The target is a metalloregulator of the ArsR/SmtB family of transcription factors from Ectobacillus ponti, and the sequence used may be one domain of the protein.

Target sequence: MMEEYYAAEIQYVEGADILKALGHPIRLHLVNLLLKEGKANVKTLHTKLDLPQSTVSLHLAKLRYHNLVKGTRSGLEMYYEIADERISKIIKSIG

The binder is an antibody Fv, numbered sequentially along each of its VH and VL chains.

Starting design: VH: QVQLQESGPGLVKPSQTLSLTCTVSGGSLTEDGVYWSWIRQPPGKGLEWIGVIDYEGTTVYSPSLKSRVSISWDTSKNQFSLKLSSVTPADTAVYYCARQLLAGGANYFDYWGQGTMVTVSS VL: QSALTQPPSVSGTPGQSVTISCAGANNDVGLIKYVSWYQQLPGTAPKLMIYKVKILSSGIPDRFSGSKSGNTASLTISGLQAEDEADYYCASNKKLLRTVFGTGTKLTVL

The site on the target comprises the helical residues Pro25, Ile26, Arg27, His29, Leu49, Thr55, Leu58, His59 and Lys62, and the loop residues Gly23, His24, Asp50, Leu51 and Pro52. All structures and binding effects described here come from computation, not from experiment. Each variant is compared with the working design, the best one so far. Initially this is the starting design, which the model cannot place on the target with confidence.

## Variant 1: VH 54

Mutating VH aspartate 54 to leucine in CDR-H2 is predicted to diminish binding. A carboxylate gives way to a hydrophobic branch that cannot accept hydrogen bonds. Neither design has a reliable pose, so the loss cannot be traced to a contact.

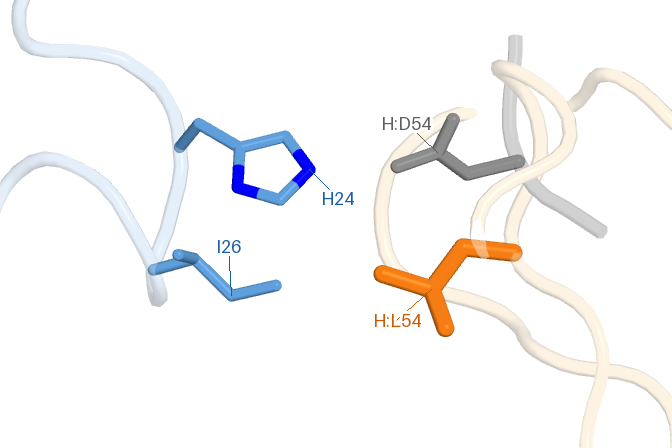
VH aspartate 54 to leucine near target His24 and Ile26, with the old side chain gray, the new one orange and target residues blue. Throughout, dashed lines are the polar contacts of just the one model drawn; only those that persist from model to model count as bonds in the text.

## Variant 2: VL 32

In CDR-L1, VL isoleucine 32 to valine is predicted to be neutral. The side chain loses one carbon but stays hydrophobic and β-branched. The binding mode remains uncertain, and isoleucine is retained.

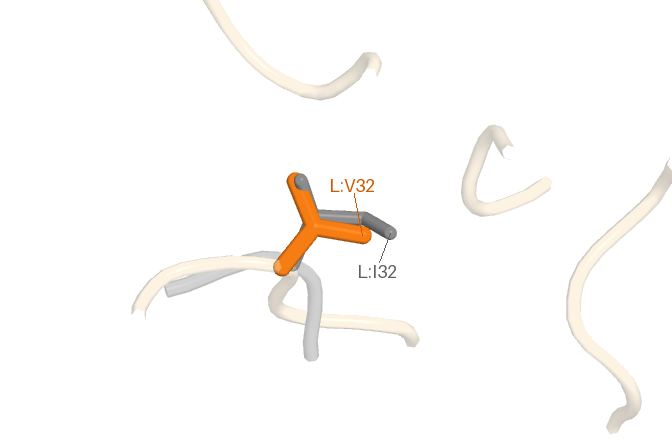
VL isoleucine 32 to valine, with no target residue close enough to draw.

## Variant 3: VL 94

With VL lysine 94 to leucine, predicted binding is essentially unchanged. Removing this positive charge from CDR-L3 does not settle the Fv on the target, and the mutation is set aside.

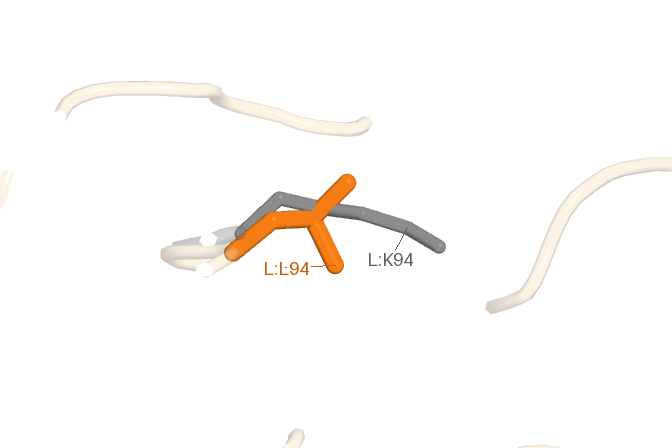
VL lysine 94 to leucine, with no target residue in range.

## Variant 4: VL 96

VL leucine 96 to phenylalanine leaves the modelled interface about as it was. This CDR-L3 position stays hydrophobic while becoming larger and aromatic. With both poses uncertain, the comparison says little about the ring's fit, and leucine stays.

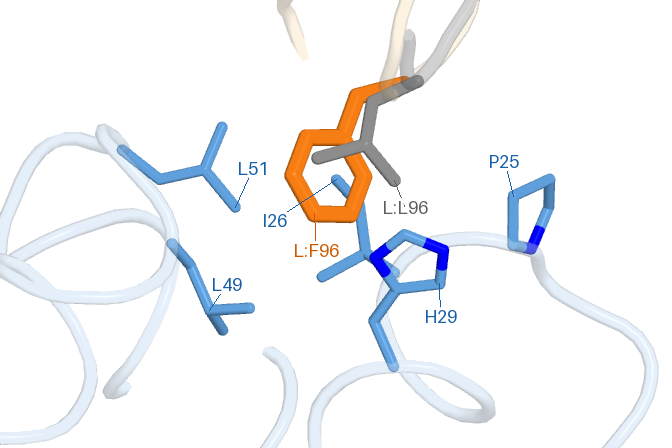
VL leucine 96 to phenylalanine, shown with target Pro25, Ile26, His29, Leu49 and Leu51.

## Variant 5: VH 35

Changing VH tyrosine 35 to glycine has no appreciable predicted effect. CDR-H1 loses an entire aromatic side chain, but there is no dependable complex in which to judge its role. The change is not kept.

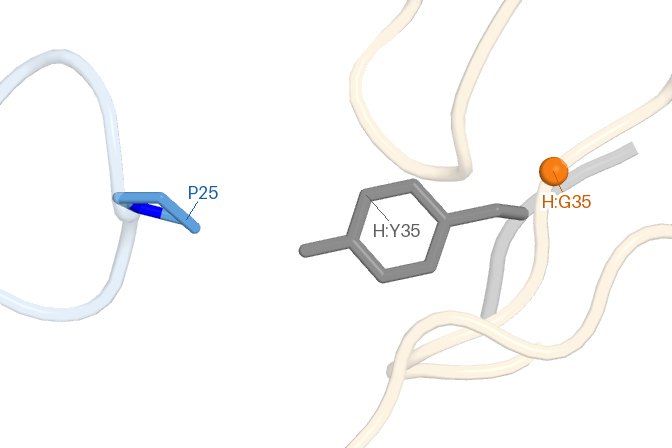
VH tyrosine 35 to glycine near target Pro25.

## Variant 6: VH 58

The variant with VH threonine 58 to valine is expected to be a weaker binder. Valine keeps the shape of threonine but swaps its hydroxyl for a methyl group. This hints that CDR-H2 benefits from a hydroxyl here, although neither model is certain enough to identify a partner.

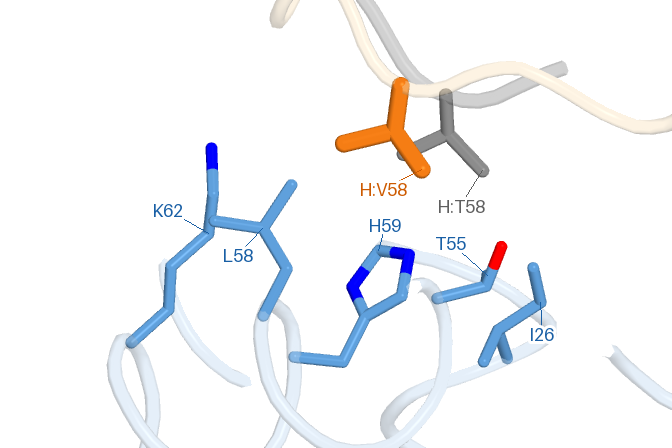
VH threonine 58 to valine, with target Ile26, Thr55, Leu58, His59 and Lys62.

## Variant 7: VL 98

VL arginine 98 to isoleucine is predicted to be deleterious. CDR-L3 gives up a long, positively charged hydrogen-bond donor. A lost polar interaction is plausible, but the uncertain poses cannot establish one.

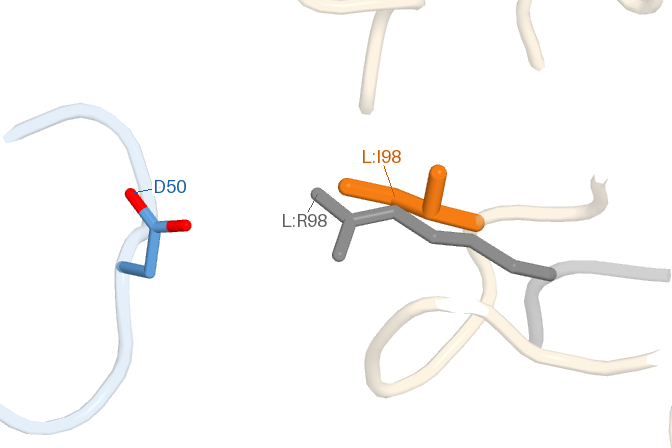
VL arginine 98 to isoleucine beside target Asp50.

## Variant 8: VH 56 and VL 96

When VH glutamate 56 to serine is combined with VL leucine 96 to tyrosine, predicted binding is weaker. The first removes a negative charge from CDR-H2, and the second adds a bulky phenol to CDR-L3. No reliable pose emerges, and the two effects cannot be separated.

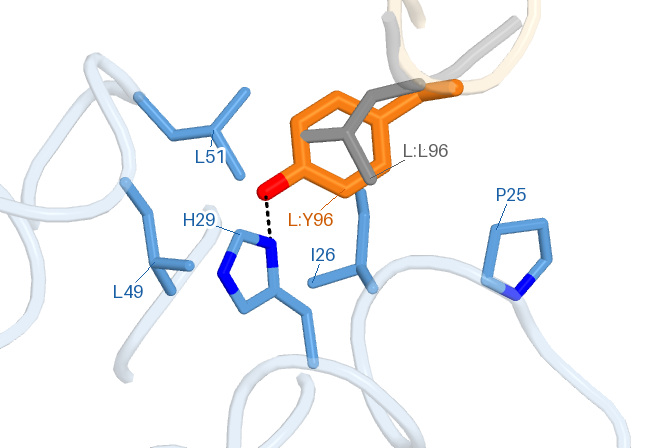
VL leucine 96 to tyrosine, with target Pro25, Ile26, His29, Leu49 and Leu51.

## Variant 9: VL 93 and 94

Together, VL asparagine 93 to threonine and VL lysine 94 to glutamate are predicted to be neutral. Even a charge reversal in this part of CDR-L3 leaves the placement of the Fv unresolved. Neither mutation is adopted.

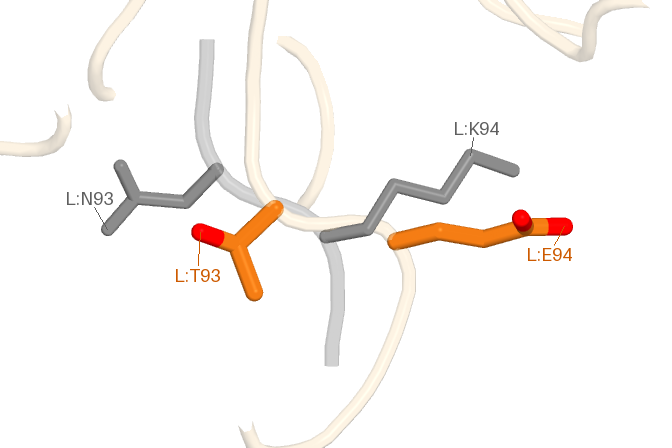
VL asparagine 93 to threonine and lysine 94 to glutamate, with no target residue near enough to show.

## Variant 10: VL 97

With VL leucine 97 to lysine, the modelled interface deteriorates. A charged amine would be costly to bury where a hydrophobic side chain sat, though no trustworthy contacts support that explanation. The starting design remains the working design.

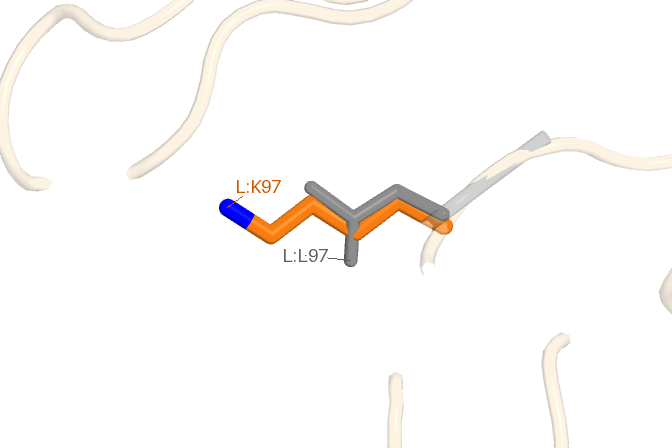
VL leucine 97 to lysine, with the old binder laid onto the new pose and no target residue in range.

## Variant 11: VH 58 and 100

Pairing VH threonine 58 to serine with VH glutamine 100 to glycine is predicted to boost binding. The Fv now takes a defined pose, in which VH Ser58 hydrogen bonds to target His59 and packs against it. VH Gly100, in CDR-H3, has no persistent contact with the target.

Serine keeps the hydroxyl with less bulk, which may ease its approach to the imidazole, while glycine could act indirectly through the shape of CDR-H3. Neither was tested alone, so the gain belongs to the pair. Both enter the working design.

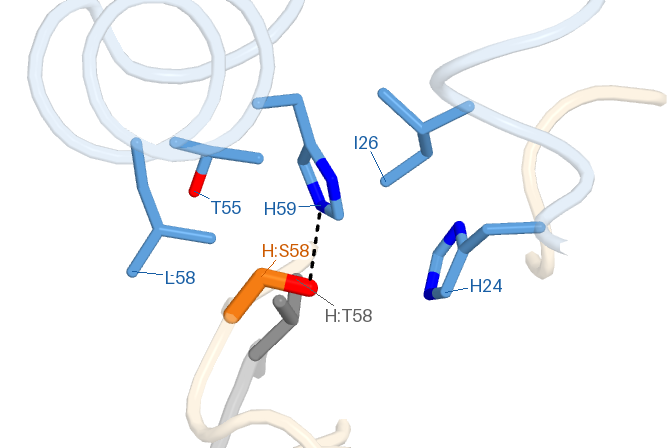
VH threonine 58 to serine, with target His24, Ile26, Thr55, Leu58 and His59.

## Variant 12: VL 32

Tested again in the new background, VL isoleucine 32 to valine makes little difference to predicted binding. Neither side chain engages the target consistently, which probably explains the indifference. Isoleucine remains.

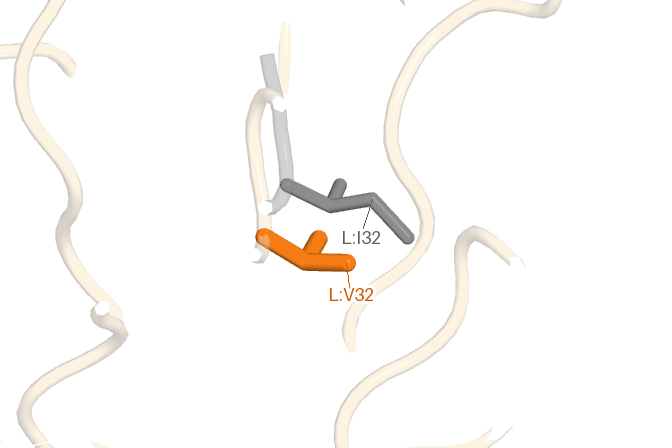
VL isoleucine 32 to valine, again with no target residue close enough to draw.

## Variant 13: VH 56

VH glutamate 56 to lysine is predicted to be strongly deleterious. In the working design, VH Glu56 forms salt bridges with target Arg27 and Lys62 and also lies against the Lys62 side chain. Lysine would bring a positive charge to this basic patch, and repulsion is a likely reason that the pose becomes unreliable. The mutation is discarded.

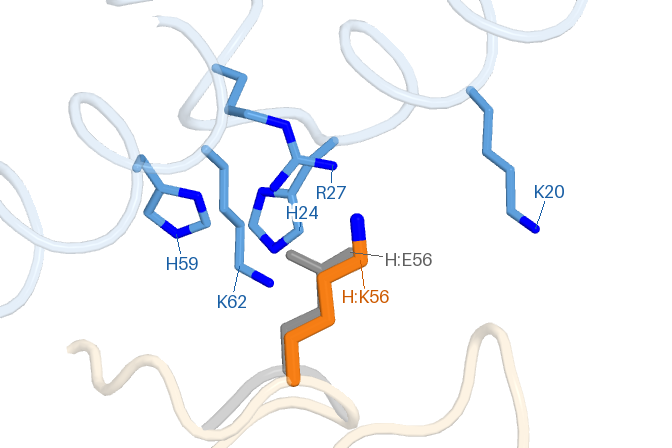
VH glutamate 56 to lysine, with the variant laid onto the earlier design's pose near target Lys20, His24, Arg27, His59 and Lys62.

## Variant 14: VH 58 and 59

With VH serine 58 to aspartate and VH threonine 59 to valine, predicted binding is much weaker. Beforehand, VH Ser58 hydrogen bonds to target His59 and rests against it, while VH Thr59 bonds to target Thr55 through both backbone and side chain. Afterwards, no defined pose survives. The variant removes both hydroxyls and adds a charge, so either mutation could be responsible, and neither is kept.

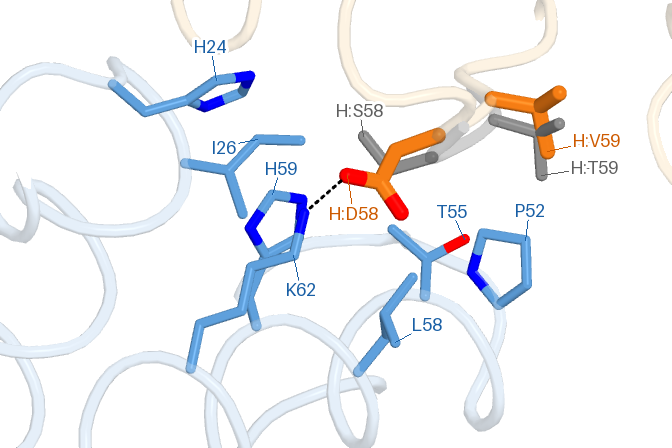
VH serine 58 to aspartate and threonine 59 to valine, with target residues including Thr55, Leu58 and His59.

## Variant 15: VL 96

Mutating VL leucine 96 to glycine makes the modelled interface deteriorate sharply. The leucine nestles against a largely hydrophobic patch formed by target Ile26, His29, Leu49 and Leu51. Glycine has no side chain to cover it and may also loosen CDR-L3. The model loses confidence in the pose, suggesting that VL Leu96 is an anchor, and it is retained.

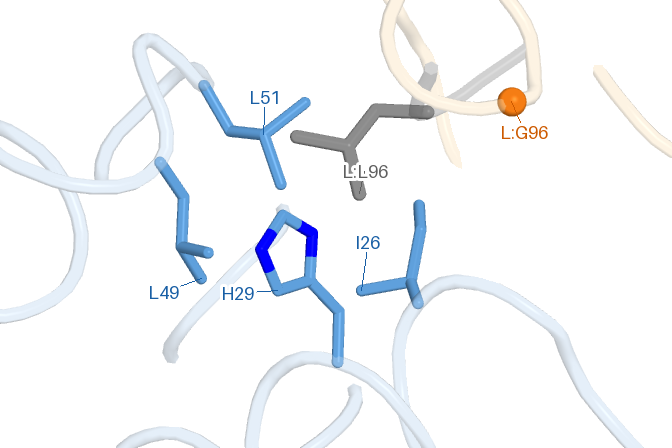
VL leucine 96 to glycine, facing target Ile26, His29, Leu49 and Leu51.

## Variant 16: VH 54 and VL 96

The variant carrying VH aspartate 54 to leucine and VL leucine 96 to methionine is expected to be a far weaker binder. VH Asp54 had a hydrogen bond to target His24 that a leucine side chain cannot make. Methionine offers the hydrophobic patch a more flexible, unbranched substitute for VL Leu96. The pose is no longer dependable, and both mutations are dropped. The VH mutation was also unfavorable alone in variant 1, but the share due to methionine is unknown.

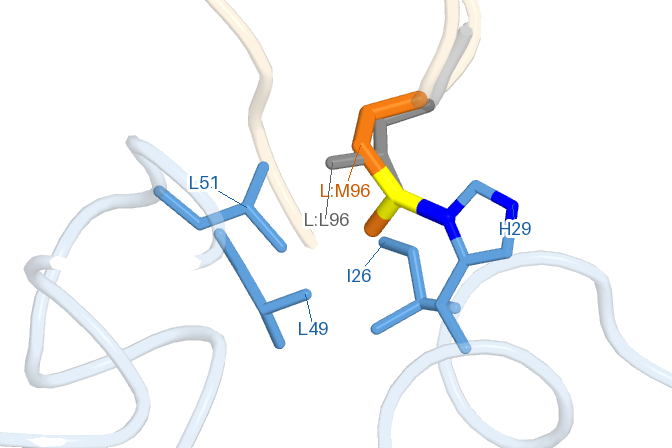
VL leucine 96 to methionine, with target Ile26, His29, Leu49 and Leu51.

## Variant 17: VH 56

For VH glutamate 56 to phenylalanine, predicted binding is stronger. The salt bridges to target Arg27 and Lys62 disappear, and the ring instead packs against target Leu58, His59 and Lys62. Nearby, VH Ser58 stops packing against target His59 but keeps its hydrogen bond.

Covering this surface appears to be worth more than the charge pairs, which may be weakened by solvent. That reading fits the earlier substitutions, since lysine brings a like charge and serine, tested only in a pair, offers little bulk. VH Phe56 joins the working design.

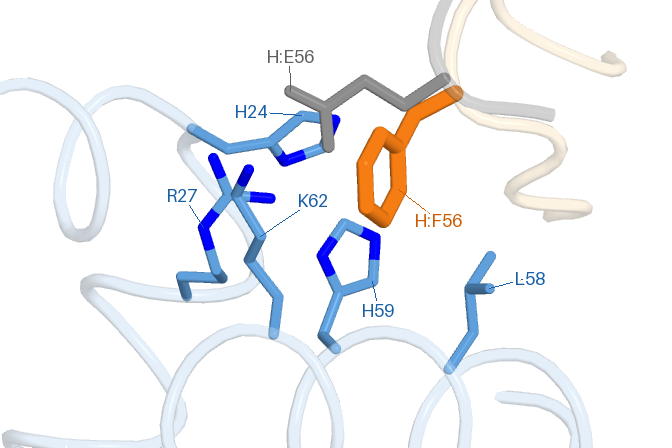
VH glutamate 56 to phenylalanine, with target His24, Arg27, Leu58, His59 and Lys62.

## Variant 18: VH 59

VH threonine 59 to isoleucine is predicted to be beneficial. The side-chain hydrogen bond to target Thr55 is lost, the backbone bond persists, and no new contact appears to explain the gain. The hydroxyl therefore seems dispensable. This casts suspicion on VH Asp58 in variant 14, although valine at VH 59 was never tested alone. The isoleucine is carried forward.

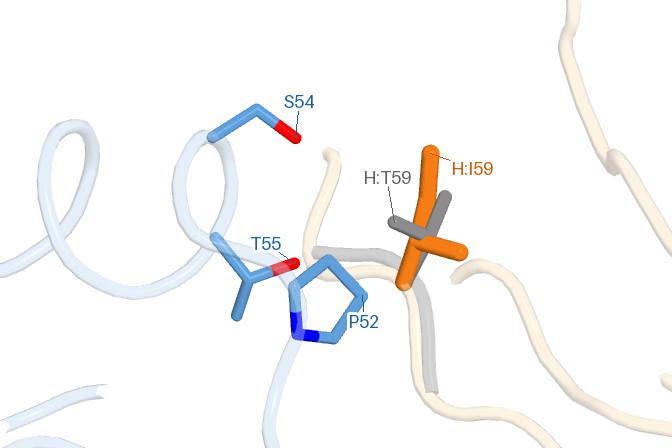
VH threonine 59 to isoleucine, with target Pro52, Ser54 and Thr55.

## The final design

Variant 18 is the best design overall. It differs from the start at VH Phe56, Ser58, Ile59 and Gly100, and its VL is unchanged. Predicted binding is far stronger than at the start, though confidence in the interface is only moderate.

Final design: VH: QVQLQESGPGLVKPSQTLSLTCTVSGGSLTEDGVYWSWIRQPPGKGLEWIGVIDYFGSIVYSPSLKSRVSISWDTSKNQFSLKLSSVTPADTAVYYCARGLLAGGANYFDYWGQGTMVTVSS VL: QSALTQPPSVSGTPGQSVTISCAGANNDVGLIKYVSWYQQLPGTAPKLMIYKVKILSSGIPDRFSGSKSGNTASLTISGLQAEDEADYYCASNKKLLRTVFGTGTKLTVL

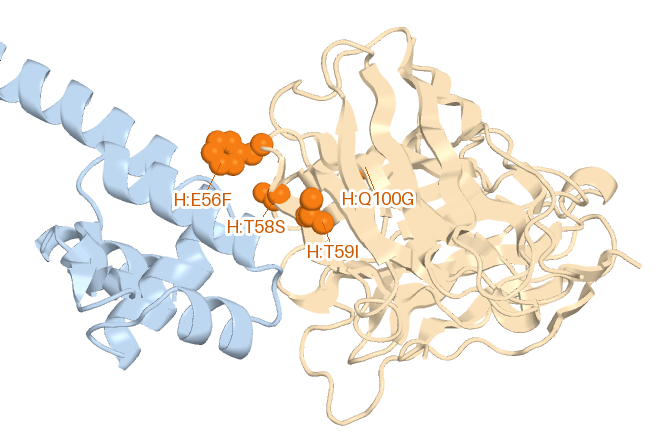
The whole final complex, with the target pale blue, the binder pale orange and side chains that differ from the start as orange spheres.

## What the predictions favor

The modelled interface rests on CDR-H2 and CDR-L3. In CDR-H2, the predictions favor an aromatic ring at VH 56 against target Leu58, His59 and Lys62, and a hydrogen-bond acceptor at VH 54 for target His24. A small hydroxyl side chain at VH 58 suits target His59, although serine was only assessed alongside VH Gly100. At VH 59, isoleucine is preferred to threonine, with the backbone supplying the bond to target Thr55. VH Tyr55, Val60 and Tyr61, none of them varied, pack against target His24, Leu51 and Pro52, respectively.

In CDR-L3, the predictions favor leucine at VL 96 for the patch around target Ile26, Leu49 and Leu51, and at VL 97 for target Pro25 and Ile26. The neighboring VL Lys95 lies against target His29. Positive charge is suited to target Asp50, which forms salt bridges with VL Arg98 and the framework residue VH Lys66, and whose backbone also hydrogen bonds to the arginine.

The clearest things to avoid are a positive charge at VH 56 and removal of the side chain at VL 96. With less certainty, because the poses were unresolved, the predictions also disfavor aliphatic replacements at VH 54, VH 58 and VL 98, and lysine at VL 97.